# Shaping an antibody interface on a WGR domain-containing protein

The target is a WGR domain-containing protein from Bacillales.

Target sequence: MMLYKKVGAETKFWEVWKNGRSVTVHQGTVGTAGETEELELRLFQSAGRLMKQLADEKIRTGFEPMDEDEMYELVVQYRSEEGGMPDTSDERQVIDDLLDDCLEGTGNGFCDGMGTFSTFYYVLDLDKAFRTITEELAKHGFPDNIEIAYSEPGKDEYISLHPEGAMFVLMEDDDD

The site combines helix, strand and loop surfaces, mixing hydrophobic and charged side chains. The binder is an antibody Fv with a heavy chain (HC) and a light chain (LC).

Starting design: VH: QVQLVQSGAEVKKPGSSVKVSCKASGGTFSTFIISWVRQAPGQGLEWMGSIKLIIDIKNYAQKFQGRVTITADESTSTAYMELSSLRSEDTAVYYCARIENAAFDHWGQGTLVTVSS VL: DIQMTQSPSSVSASVGDRVTITCRASQGVSYYLNWYQQKPGKAPKLLIYAASTLQSGVPSRFSGSGSGTDFTLTISSLQPEDFATYYCQQSYSGWTFGQGTKVEIK

All structures and outcomes here are computed predictions, not experimental measurements. Numbering is sequential along each chain, and residues without an HC or LC label belong to the target. Each variant is compared with the baseline, the best design so far.

## CDR-H2 and the light chain loops

HC I55V + LC S93Y is expected to be a stronger binder. HC Val55 keeps the isoleucine's packing on Tyr150 and also meets Leu126. LC Ser93 only grazes His162, whereas the tyrosine reaches Phe142. Nearby, HC Ile57 gains Phe130, though HC Ile33 loses its packing on Glu164. Better hydrophobic coverage plausibly explains the gain, and both substitutions enter the baseline.

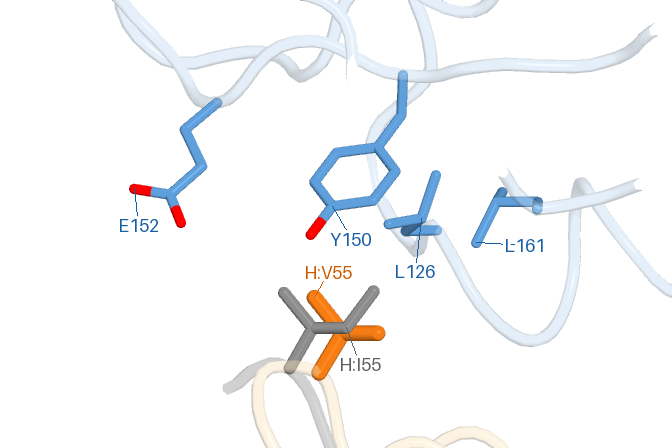
HC I55V near Leu126 and Tyr150, with the old side chain gray, the new one orange and target residues blue. In every panel, a dashed line is a polar contact in that particular model; the description keeps to bonds found in a majority of the models.

With LC Y32L + Y92F, predicted affinity is far lower, and the baseline stays. LC Tyr32 hydrogen-bonds to Glu147 and packs on Pro163. LC Tyr92 lies against Phe142, Pro143, Asp144, His162 and Pro163, and hydrogen-bonds to the backbone of Pro143 and Ile146. Both hydroxyls are removed, which may matter, but the variant has no reliable pose to inspect.

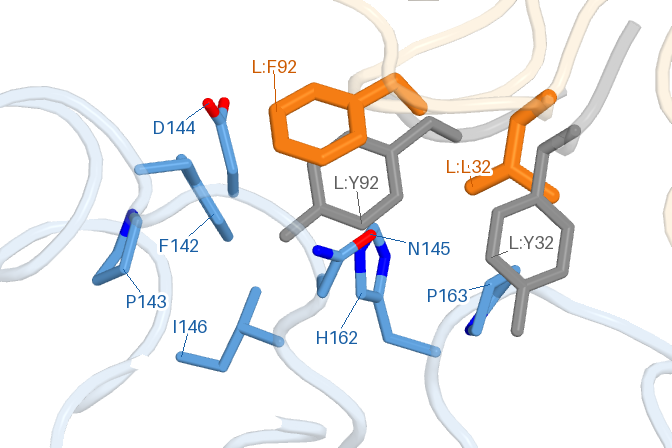
LC Y92F and Y32L, shown with Phe142, Pro143, Ile146 and Pro163.

HC K52Q + I54K is predicted to stabilize the complex. HC Gln52 gives up the lysine's packing on Leu161, which HC Ile57 now contacts. HC Ile54 scarcely reaches Tyr150, but lysine there forms a salt bridge with Glu152 and packs on Ile159. The positive charge seems better placed beside an acid. Both substitutions are carried forward.

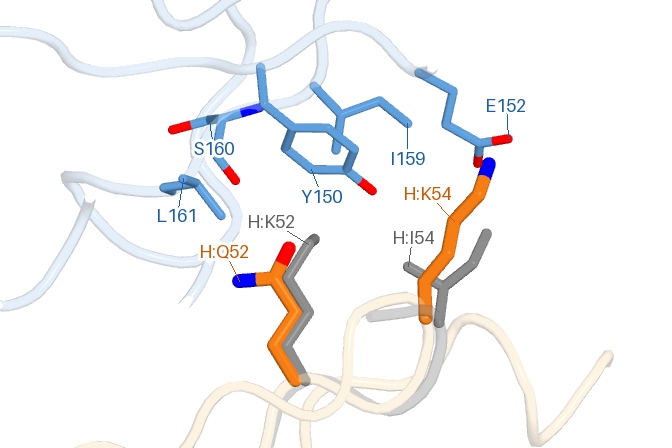
HC K52Q and I54K beside Glu152, Ile159 and Leu161.

The modelled interaction gets weaker with HC K58Q + LC S91I, so neither is kept. HC Gln58 preserves the lysine's backbone hydrogen bond to Arg131, and LC Ile91, like the serine, only brushes Pro163. The cost may be indirect: HC Ile57 loses Leu161 and HC Ile99 loses Glu164, although HC Gln52 gains a hydrogen bond to Glu164.

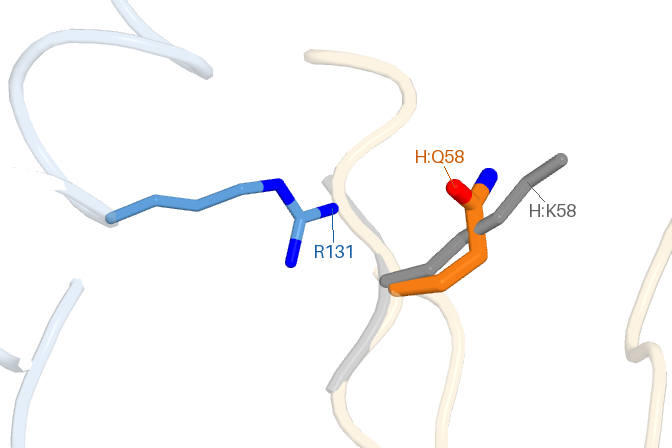
HC K58Q next to Arg131.

## Around Phe142 and Asp144

LC G28L + Y93W leaves predicted affinity about the same. LC Leu28 packs on Asp144, which glycine hardly touches, and LC Trp93 adds Thr134 and His162 to the tyrosine's Phe142 contact. HC Ile57, meanwhile, loses Leu161. Extra contact does not guarantee improvement, and the baseline is unchanged.

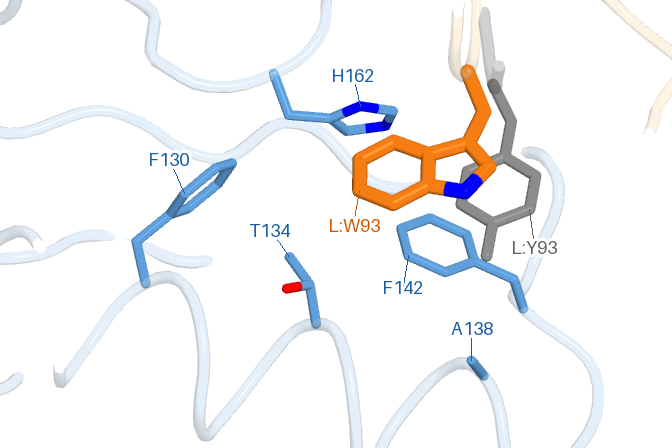
LC Y93W among Thr134, Phe142 and His162.

LC S30K + Y93Q is expected to be a weaker binder and is dropped. LC Ser30 skims Glu82, and the lysine merely skims Arg79, Asp144 and Asn145 without forming a salt bridge. LC Gln93 still meets Phe142, but the pose shifts and HC Ile57 loses Leu161. A flexible amide may support this patch less well than a ring.

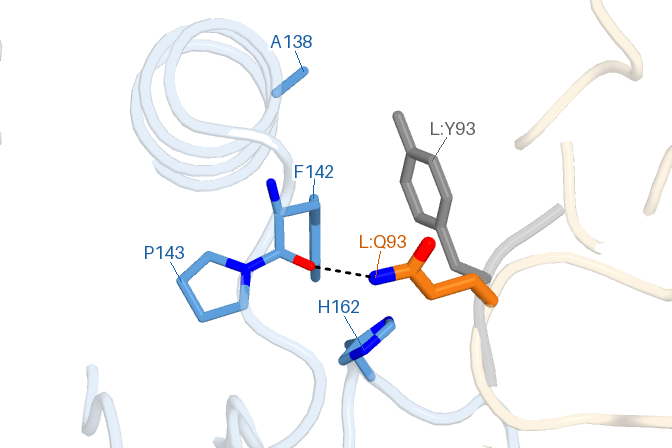
LC Y93Q near Phe142 and His162.

## The helical patch and CDR-L3

HC I57S + LC Y92N is predicted to destabilize the complex. HC Ile57 covers Leu126, Asp127, Phe130 and Leu161, while serine retains only Phe130. LC Asn92 trades the tyrosine's whole network for a hydrogen bond to Arg79, and the pose moves. Both small polar residues probably leave gaps, and the baseline stands.

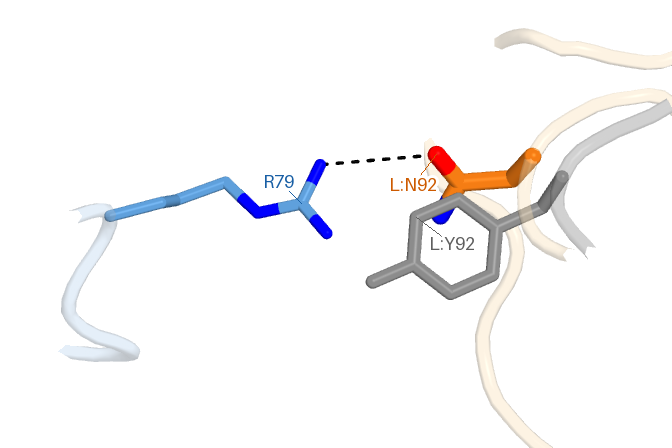
LC Y92N beside Arg79, with the old binder laid onto the new pose.

Predicted affinity is lower for HC K54D + LC Y92W, which is set aside. HC Asp54 hydrogen-bonds to Tyr150 but loses the Ile159 packing and the salt bridge, placing an acid near Glu152. LC Trp92 keeps the tyrosine's packing and its own backbone bond to His162, yet loses the hydrogen bonds to the backbone of Pro143, Asn145 and Ile146. Either polar loss could be responsible.

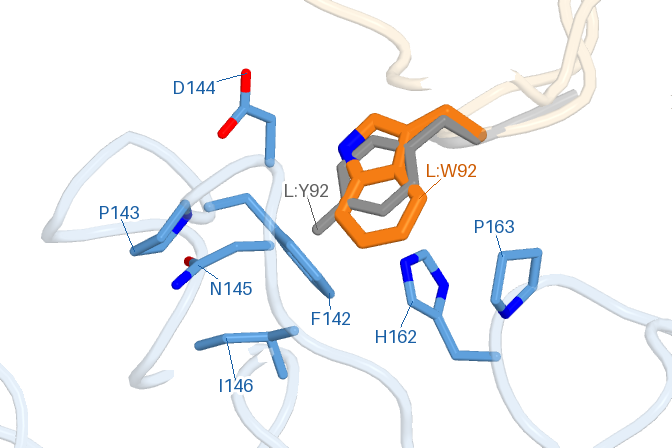
LC Y92W against Phe142, Pro143, Ile146 and His162.

## Glu164 and the neighbouring hydrophobic surfaces

The modelled interaction gets much weaker with HC S50E + LC Y93F, and the baseline holds. HC Ser50 hydrogen-bonds to Glu164, so a glutamate there could crowd and repel it. LC Phe93 keeps the ring that rests on Phe142 but lacks the hydroxyl. No dependable pose emerges to show which change matters.

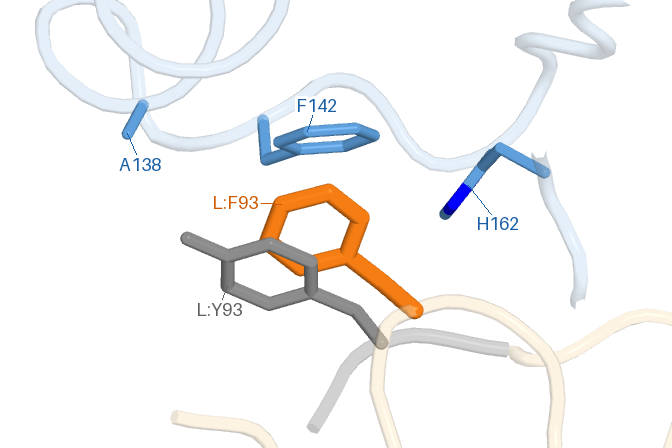
LC Y93F near Phe142 and His162, with the variant laid onto the earlier design's pose.

HC I33E + I57L lowers predicted affinity and is not retained. HC Ile33 lightly touches Glu164 and Gly165. The glutamate bonds to the Gly165 backbone but brings negative charge toward Glu164, which HC Ile99 no longer packs against. HC Leu57 keeps only Phe130, suggesting that isoleucine's shape matters as well as its hydrophobicity.

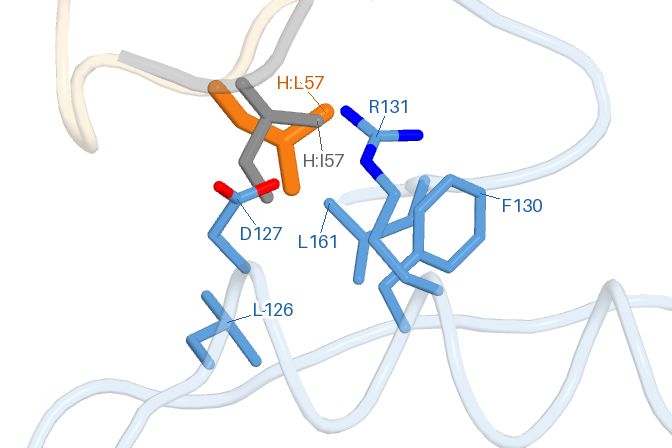
HC I57L near Leu126, Asp127, Phe130 and Leu161.

HC I57Q + LC Y93F is expected to be a much weaker binder, so the baseline remains. HC Gln57 also keeps only Phe130, and HC Lys58 loses its backbone bond to Arg131. LC Phe93 still packs on Phe142 and adds His162, so its contacts reveal no defect. Both variants containing LC Y93F fare very poorly, but neither isolates it.

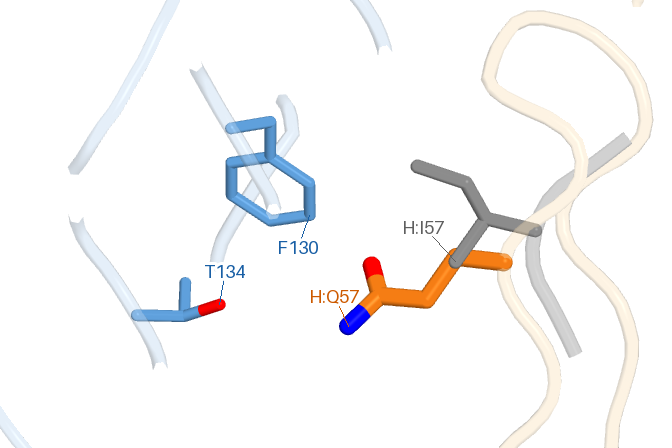
HC I57Q beside Phe130 and Thr134, with the old binder laid onto the new pose.

With LC S30P + W95R, the modelled interaction gets stronger. LC Pro30 packs on Asp144, replacing the serine's faint contact with Glu82. LC Trp95 packs on and hydrogen-bonds to Glu164, whereas arginine forms a salt bridge with it and bonds to its backbone. HC Ile33 also regains Glu164. Charge pairing is a likely contributor, and both substitutions join the baseline.

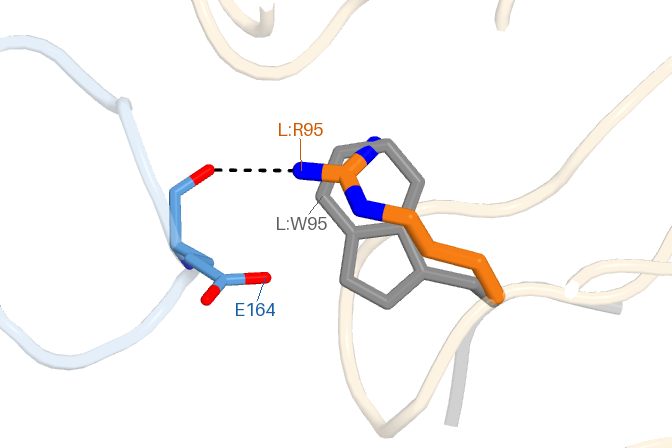
LC W95R beside Glu164.

## CDR-H3 and its neighbours along the His162–Ala166 stretch

HC I99L + LC Y92T is predicted to destabilize the complex severely and is discarded. HC Leu99 packs on Glu164 as isoleucine does. Of the tyrosine's network, LC Thr92 retains just the Asp144 packing and the backbone bond to His162. The missing ring and hydroxyl are the more visible explanation.

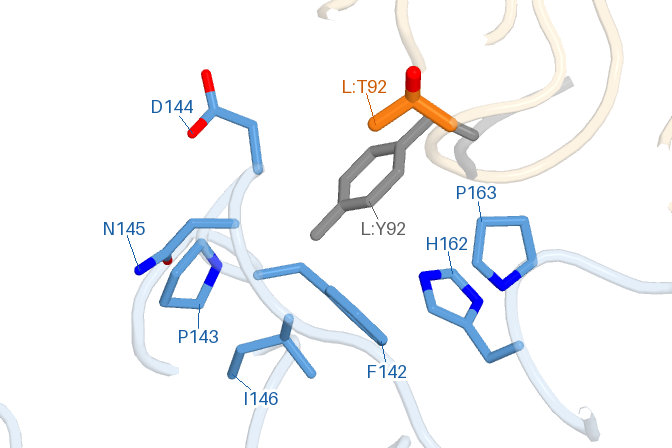
LC Y92T near Phe142, Asp144, His162 and Pro163.

For HC N59D + N101S, predicted affinity is lower, and the baseline is kept. HC Ser101 preserves the asparagine's backbone-to-backbone bond with Gly165. HC Asn59 hydrogen-bonds to Glu164, but aspartate hardly contacts it, plausibly because a donor has become a like charge. HC Gln52 also loses its bond to the Ser160 backbone.

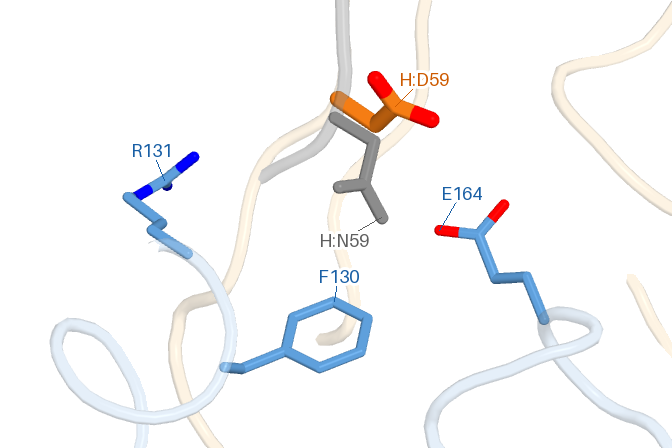
HC N59D near Arg131 and Glu164.

## What the target wants

The best design carries HC K52Q + I54K + I55V and LC S30P + S93Y + W95R. It has a confidently modelled interface and is expected to be a much stronger binder than the start.

Final design: VH: QVQLVQSGAEVKKPGSSVKVSCKASGGTFSTFIISWVRQAPGQGLEWMGSIQLKVDIKNYAQKFQGRVTITADESTSTAYMELSSLRSEDTAVYYCARIENAAFDHWGQGTLVTVSS VL: DIQMTQSPSSVSASVGDRVTITCRASQGVPYYLNWYQQKPGKAPKLLIYAASTLQSGVPSRFSGSGSGTDFTLTISSLQPEDFATYYCQQSYYGRTFGQGTKVEIK

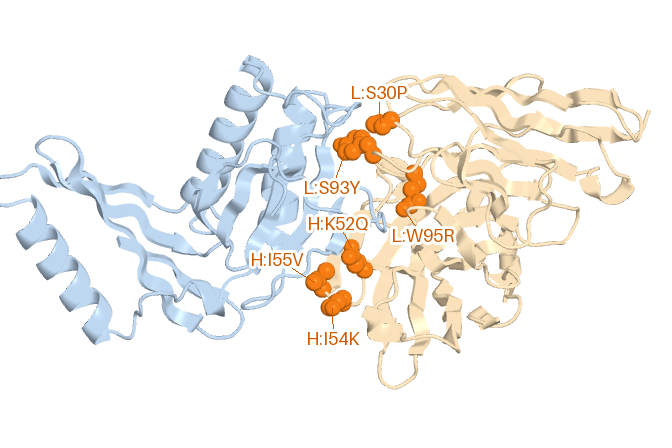
The whole final complex, with the target pale blue, the binder pale orange and side chains that differ from the start as orange spheres.

Because substitutions come in pairs, preferences at single positions are inferences. The predictions favor donors and positive charge facing the target's acids: HC Ser50, HC Asn59 and LC Arg95 around Glu164, HC Lys54 at Glu152, and LC Tyr32 at Glu147. The CDR-H3 backbone pairs with Gly165.

They also favor branched hydrophobic side chains, HC Val55 and HC Ile57, over Leu126, Phe130, Tyr150 and Leu161. LC Tyr92 supplies both packing and hydrogen bonds between the Phe142 loop and Pro163, and every variant replacing it fares worse. At LC position 93, tyrosine and perhaps tryptophan suit Phe142.

The changes to avoid, by these predictions, are new acids near Glu164 or Glu152, replacement of HC Ile57 or LC Tyr92, and possibly phenylalanine at LC position 93.